# Shaping a minibinder against a VbhA domain

The starting design is a helical minibinder of 79 residues that lays its first two helices against a helical surface of its target, an antitoxin VbhA domain-containing protein.

Target sequence: MLGAKMNITMLRRAVRLRIDAILEQANEDDRLYEKGVADGYIAALVDFKGLSAIEGVSMTEDAKQAYLKQ

Starting design: SLAALRYVKTRVEDIEETVKRSKSPRAIKASLNAVRINFRGIGQGPELEKLTKGLTPKEAIKAAAKRIRKLVAEAEAAS

A model of the two together, with the target as the first chain:
Amino acid sequence: MLGAKMNITMLRRAVRLRIDAILEQANEDDRLYEKGVADGYIAALVDFKGLSAIEGVSMTEDAKQAYLKQ
Amino acid sequence: SLAALRYVKTRVEDIEETVKRSKSPRAIKASLNAVRINFRGIGQGPELEKLTKGLTPKEAIKAAAKRIRKLVAEAEAAS
Repeated sequence: MLGAKMNITMLRRAVRLRIDAILEQANEDDRLYEKGVADGYIAALVDFKGLSAIEGVSMTEDAKQAYLKQ
Repeated sequence: SLAALRYVKTRVEDIEETVKRSKSPRAIKASLNAVRINFRGIGQGPELEKLTKGLTPKEAIKAAAKRIRKLVAEAEAAS
């Protein structure tokens, strides 16, 4: 757990950047790809307790809204 | 737990809906990977692999959604 905490902090930042990057994709397929990758990171972080379930819901909803925008 | 099952159900149903009209194999496979990770989080990884053997990625996501809906319904009935 403690060793994974350093990696979790980096992964949380990376997930947020991935979610933000969804909006930057002009192509719908690329947006869906980036959403899939973000969903995978979020699931992994929830699984090893790097995110709470509530945080997981919030971040997944952000990714969905980013994908659906335009 | 029931809360964990409901969490995974919502995640997998969101993924199922978003891949529904996609024709991009790359995007659908990324989504299936996310589904697999969610199932591992509730101890259903091997069961999902057995259930989805031989299916396309899109079919596998649909099968996963059906499976998690059943698991949640069973857990609710038992509570």

Every structure and effect described here comes from computational prediction, not measurement.

On binder helix 1, Y7 rests against target V46, G56 and V57, while R11, D14 and T18 run past target T60, K64, K35 and Y67. On helix 2, R26 forms a salt bridge with target D30, and A27, A30, A34 and I37 follow the target helix from L32 to A44. Below, residues belong to the binder unless marked as the target's. Each mutant is made from the baseline, the best design so far, and compared with it.

## The contact faces of helices 1 and 2

Y7 lies against target V46, G56 and V57, and S31 on helix 2 only grazes target L32 and G36. What happens when Y7F and S31V are made together?

The mutant ranks far worse and is set aside. F7 keeps the tyrosine's partners and adds target A53, and V31 settles against target L32 and G36. Meanwhile D14 trades its salt bridge with target K35 for a place near the like-charged target E61. That shift may be costly, but this pair cannot show which mutation is responsible.

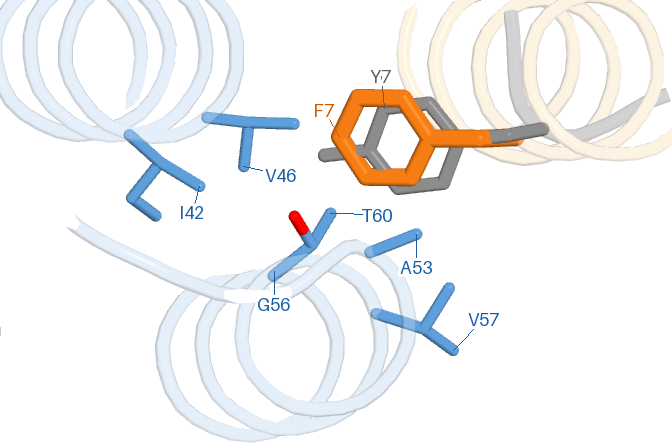
Y7F is shown near target V46, A53, G56 and V57, with the old side chain gray, the new one orange and target residues blue. Dashes in these pictures mark polar contacts in a single prediction; a bond that most other predictions lack is treated as absent in the text.

What if the same Y7F is instead paired with K70E, a charge reversal on helix 4 at a site with no steady target contact?

This combination is predicted to be neutral, so the baseline stands. F7 meets target A53, I54 and V57, and E70 stays out of the interface. The tyrosine hydroxyl seems dispensable, which casts suspicion on S31V in the previous mutant.

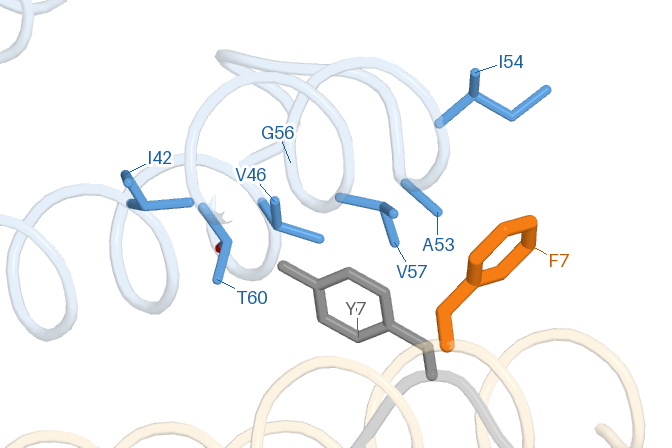
Y7F is shown with target residues including A53, I54 and V57.

T18 on helix 1 leans on target K35 and Y67. How does T18A fare together with S31V, beside target L32 and G36?

The mutant ranks about the same, and neither mutation is kept. A18 retains only target Y67, while V31 again presses against target L32 and G36. D14 loses its salt bridge to target K35, but R21 gains one to target E28, so gains and losses may cancel.

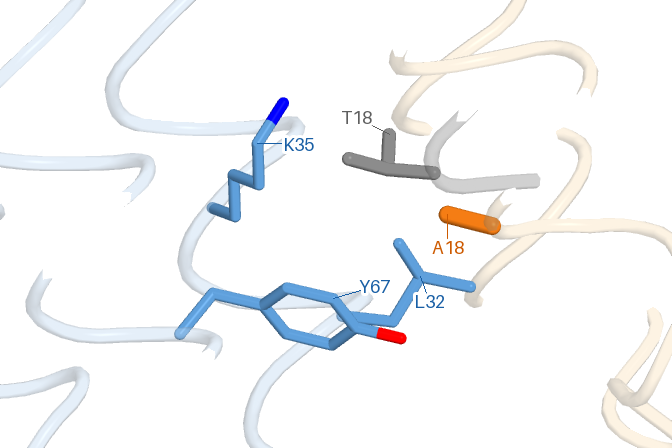
T18A is shown beside target L32, K35 and Y67.

R11, in the middle of helix 1, rests on target T60. Does R11K, which preserves the positive charge, make a difference?

It is predicted to be strongly deleterious, and the arginine stays. Yet K11 forms a salt bridge with target D39 and hydrogen bonds to that residue's backbone and to target T60. These contacts do not explain the result, though burying a lysine's compact charge may cost more than its new partners repay.

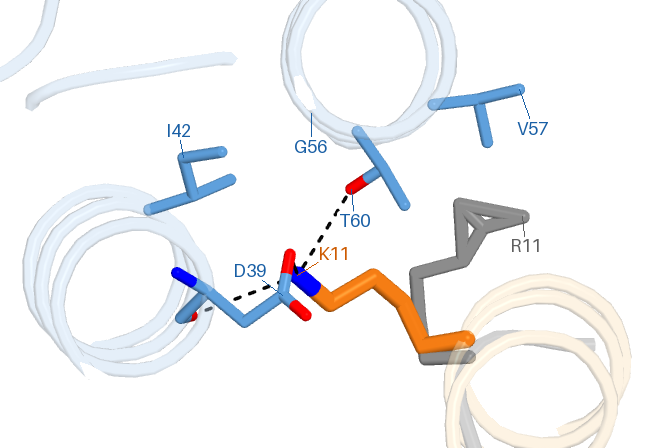
R11K is shown with target D39, I42 and T60 among its neighbors.

What does S31V do alone, replacing a serine that just brushes target L32 and G36?

The mutant ranks far worse and is dropped. V31 makes closer contact with both residues, and its branched side chain may keep the helices from seating well. S31V could therefore account for the first mutant's result. Its neutral showing alongside T18A suggests that the penalty depends on the surroundings, perhaps because a smaller residue at 18 leaves room to adjust.

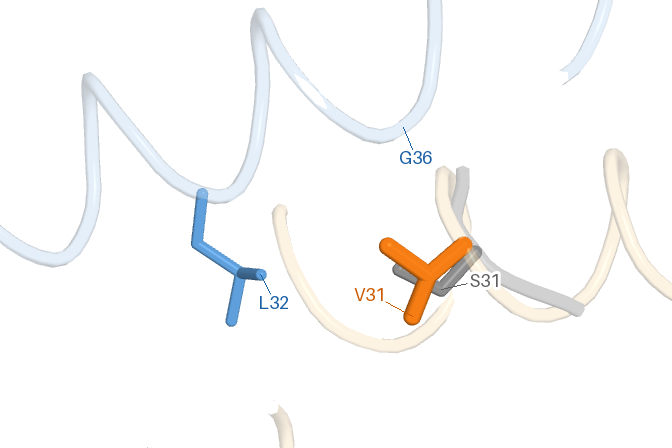
S31V is shown opposite target L32 and G36.

R11L removes the charge from the side chain lying on target T60. How does this mutant rank?

It ranks better, and R11L enters the baseline. L11 fits against target D39 and T60, while Y7 gains target I42 and A53 and a hydrogen bond to the backbone of target A43. The improvement comes despite the loss of the salt bridge between D14 and target K64. Taken with the lysine result, it suggests that nonpolar packing serves position 11 better than charge pairing.

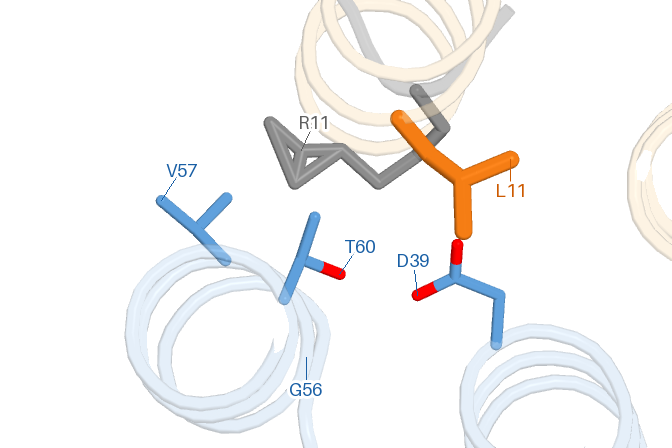
R11L is shown with target D39, G56, V57 and T60.

Y7 now touches target I42, V46, A53, G56 and V57 and bonds to the backbone of target A43, while T18 still meets target K35 and Y67. What follows from combining Y7F and T18A?

The pair is predicted to be beneficial, and both mutations are carried forward. F7 replaces the hydrogen bond with packing against target A43 and keeps its other partners. A18 touches only target K35, while I15 reaches target D39 and I37 regains target A44. The helices may sit more snugly, although neither mutation can take the credit alone.

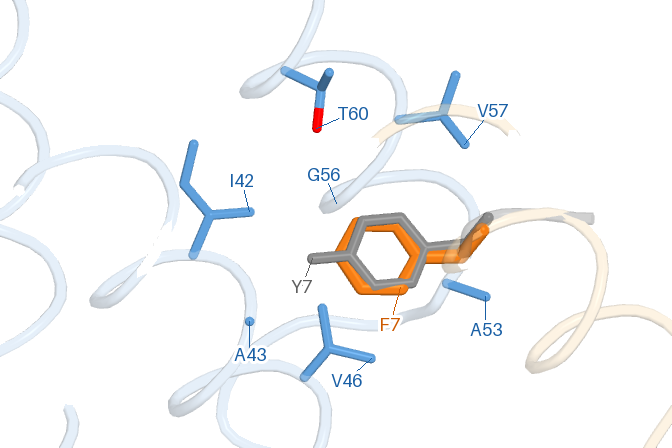
Y7F is shown amid target I42, A43, V46, A53, G56 and V57.

## The hydrophobic patch and the polar rim

F7 covers the nonpolar patch around target I42, V46 and V57, and A27 on helix 2 nestles against target L32 and Y33. What is the effect of F7Q with A27D?

The mutant ranks far worse and is discarded. It cannot be placed on the target reliably, so there are no new contacts to read. Both mutations put polar groups against hydrophobic surfaces, and either might disrupt the fit.

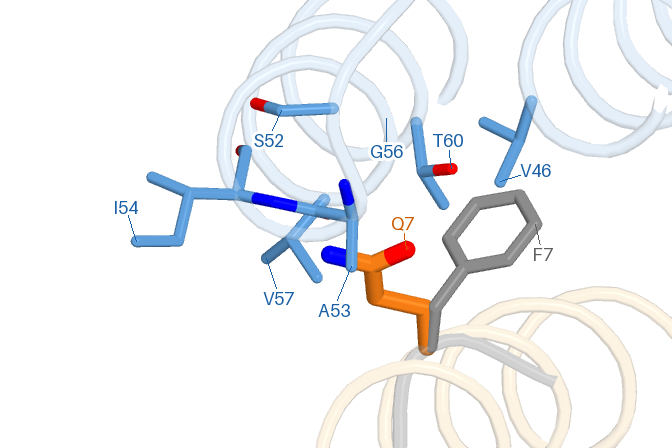
F7Q is shown near target V46, A53 and V57, with the mutant laid onto the earlier design's pose.

D14 forms a salt bridge with target K35, touches target K64 and lies near target D39. A30 sits against target Y33 and G36. How do D14E and A30L fare together?

They are predicted to be strongly deleterious, leaving the baseline unchanged, and the modelled complex is too uncertain to interpret. Leucine may be too large for the close approach that a target glycine allows, or glutamate may misplace the charge. The two effects are not separated.

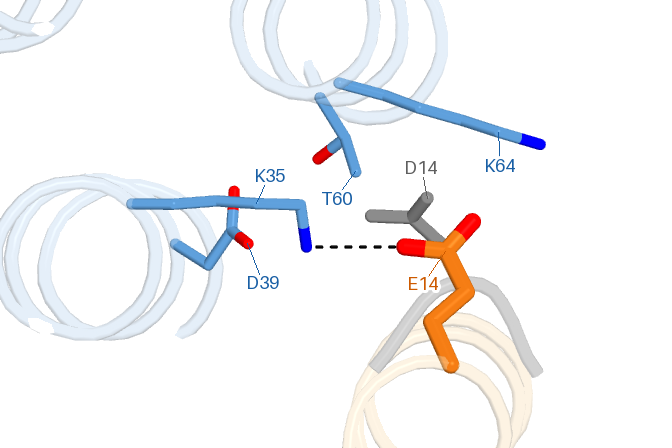
D14E is shown with target K35, D39, T60 and K64.

A3, near the start of helix 1, makes only glancing contact with target A53. What does A3K do?

The mutation is predicted to be neutral and is not adopted. K3 finds no lasting partner and probably faces solvent. F7 loses target I42, A43 and V46 but gains target T60, and D14 recovers its salt bridge with target K64, changes that may offset one another.

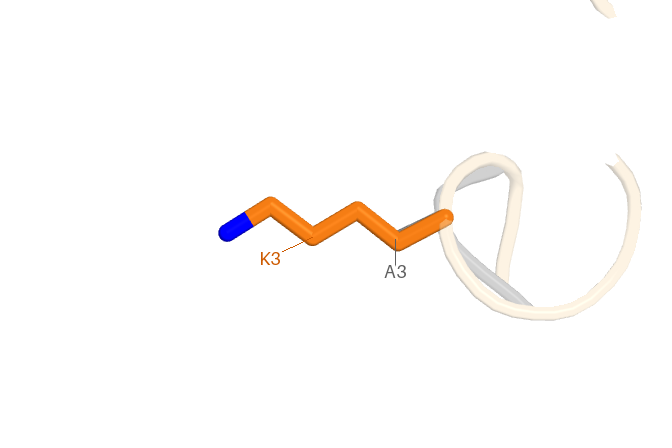
A3K is shown with the old binder laid onto the new pose and no target residue close enough to draw.

F7 spans the patch that includes target I42, V46 and V57, and T10, a helical turn along, also touches target V57. What comes of F7W with T10W?

This mutant ranks far worse, so both are rejected. W7 holds only target V57, and W10 lies across target T60, E61 and K64. L11 loses target D39 and T60, and I15 also loses target D39. One or both bulky rings probably prop helix 1 away from its seat.

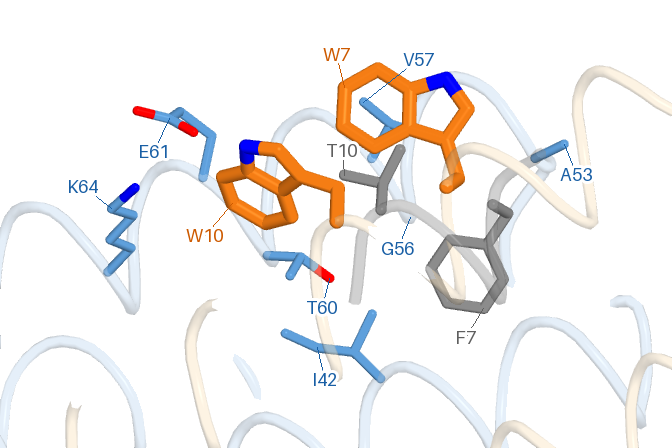
F7W and T10W are shown with target residues including V57, T60, E61 and K64.

S22, in the loop between the contact helices, skims target D29 and L32. R26 pairs with target D30 and rests on target Y33. What happens with S22E and R26G?

The predicted effect is strongly deleterious, no dependable arrangement of the complex emerges, and the baseline holds. Glutamate brings negative charge toward an acidic stretch of the target, while glycine removes a salt bridge and tends to loosen helices. Either could be the cause.

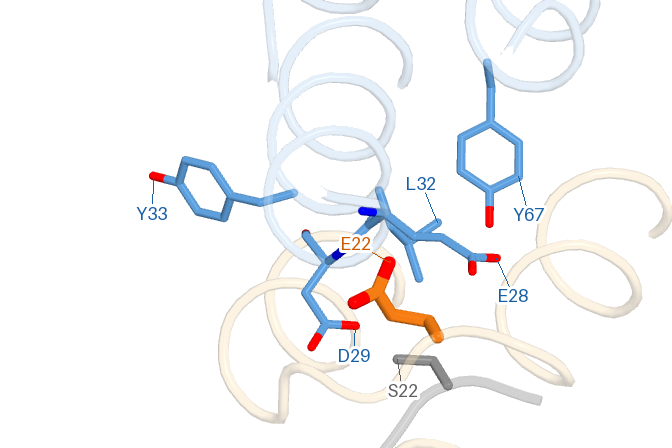
S22E is shown near target E28, D29 and L32, with the mutant laid onto the earlier design's pose.

## Central and flanking positions on the two helices

V12 on helix 1 has no steady contact with the target, and N38 on helix 2 scarcely reaches target A43. How does V12T with N38A compare with the baseline?

It ranks better and becomes the baseline. T12 still has no target partner, A38 still only grazes target A43, and the contacts of L11 with target T60 and of A18 with target K35 disappear. The contacts do not explain the gain. Alanine's preference for helices might contribute, but neither mutation is tested alone.

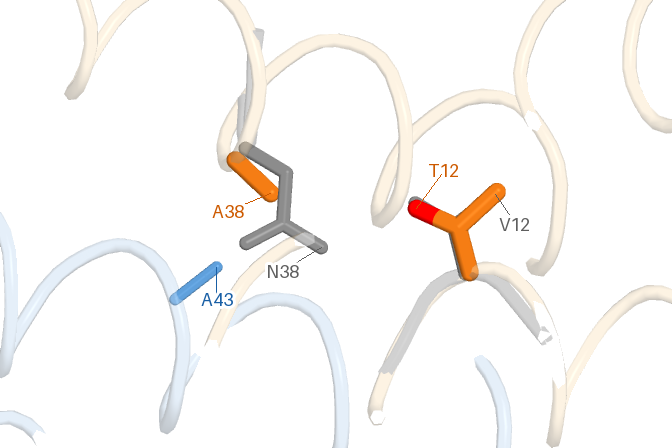
N38A and V12T are shown with target A43.

F7 still touches target I42, A43, V46, A53, G56 and V57, and R26 still engages target D30 and Y33. What do F7I and R26Y do together?

They are predicted to be strongly deleterious and are not kept. I7 reaches only target V46, A53 and G56, while Y26 loses the salt bridge and hardly meets target Y33. T10 and I15 also lose contacts. Reduced coverage of the patch, the missing charge pair or both may be responsible.

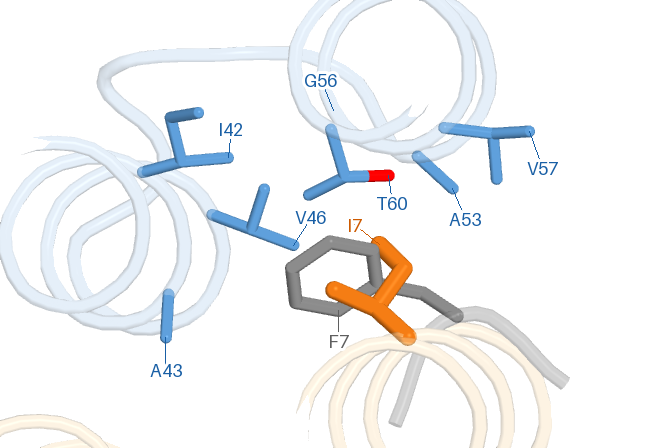
F7I is shown among target I42, A43, V46, A53, G56 and V57.

Suppose F7R places arginine on that same patch, and R67K changes a helix 4 residue with no steady target contact. Where does the mutant rank?

It ranks worse, and the baseline remains. R7 touches only target V57, K67 stays clear of the interface, and T10 and I15 lose target V57 and D39 respectively. F7R is the likelier cause, since a charged group is a poor match for a nonpolar surface, although it is not isolated here.

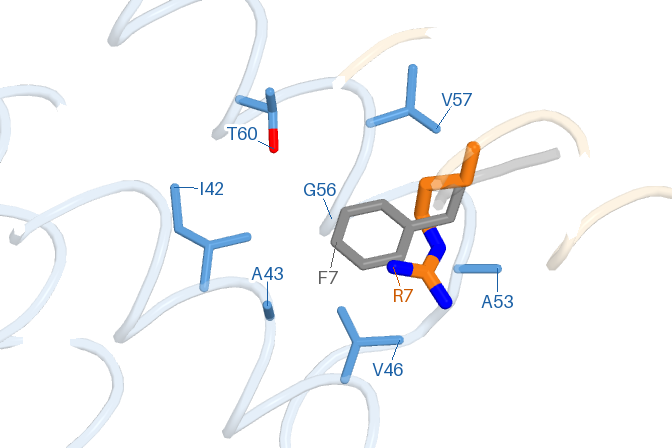
F7R is shown with target residues including I42, V46 and V57.

On helix 2, A30 lies against target Y33 and G36, and A34 against target D39. What results from A30Y with A34M?

The mutant ranks far worse, so both alanines stay. Y30 adds target V37, and M34 moves onto target G36 and G40. However, R26 loses its salt bridge to target D30, A27 loses target Y33, and I37 loses target G40. Glycines let a neighboring helix approach closely, so the added bulk probably wedges the two helices apart.

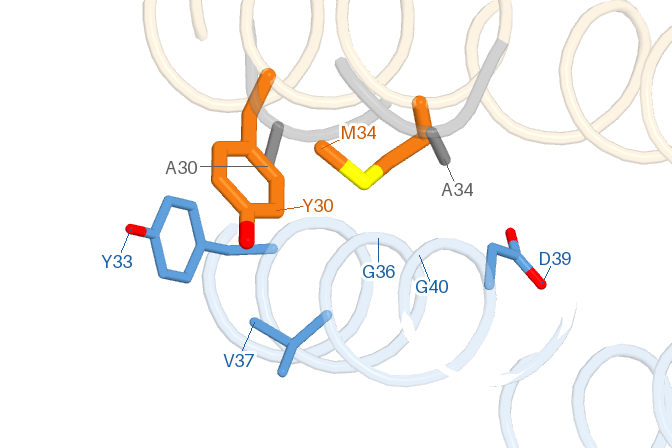
A30Y and A34M are shown along target Y33, G36, V37, D39 and G40.

L11 now touches only target D39, and S24 in the loop rests on target D29. What is the effect of L11F with S24Y?

The pair is predicted to be neutral and is not carried forward. F11 reaches target D39, I42, A43 and T60, and Y24 stays on target D29. In exchange, F7 loses target A43, T10 loses target V57, and R26 loses its salt bridge. Position 11 seems to have room for a ring, but losses elsewhere may balance the wider contact.

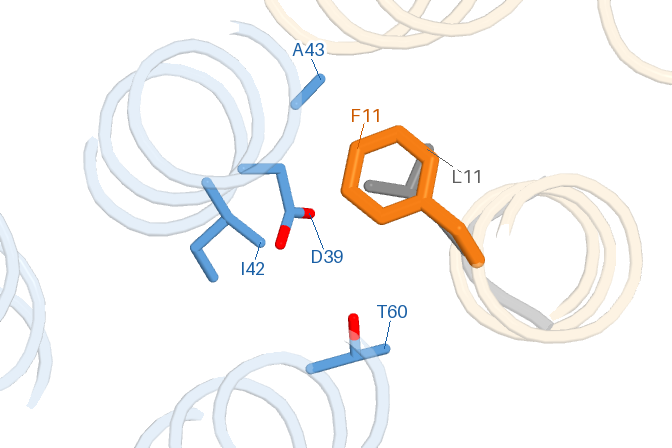
L11F is shown with target D39, I42, A43 and T60.

## The interface as a whole

The best design carries Y7F, R11L, V12T, T18A and N38A. It ranks far better than the starting design, and its interface is predicted with confidence.

Final design: SLAALRFVKTLTEDIEEAVKRSKSPRAIKASLNAVRIAFRGIGQGPELEKLTKGLTPKEAIKAAAKRIRKLVAEAEAAS

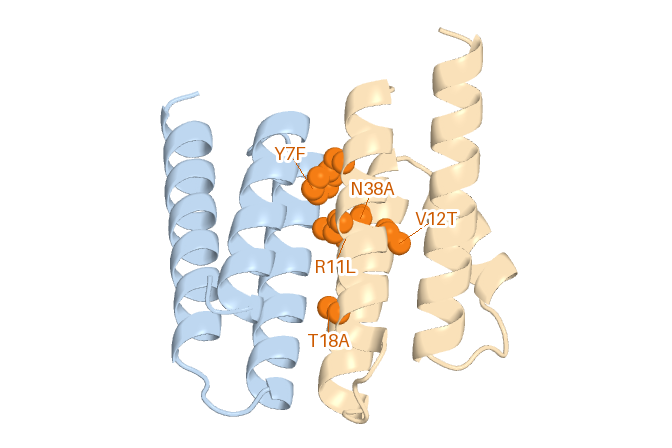
The final complex is shown with the target pale blue, the binder pale orange and the side chains that differ from the start as orange spheres.

On helix 1, the predictions favor phenylalanine at position 7, covering target I42, A43, V46, A53, G56 and V57, with tyrosine a workable alternative. They favor a nonpolar side chain at 11, where leucine is the only improvement traced to a single mutation. T10 and I15 extend this face, and D14 pairs with target K35. T12, A18 and A38 arrive in paired mutations, so their individual value is uncertain.

On helix 2, the favored designs keep small alanines at 27, 30 and 34, I37 against target G40, A43 and A44, and a positive R26 facing target D30.

The predictions argue against lysine at 11 and against valine at 31 while T18 is present. With less certainty, because the evidence comes from pairs, they also disfavor polar, branched or oversized replacements for F7, bulk at 10, 30 or 34, glutamate at 14, acids at 22 or 27, and the loss of R26. Overall, they favor side chains that let both helices lie close to the target over those that add local contacts at their neighbors' expense.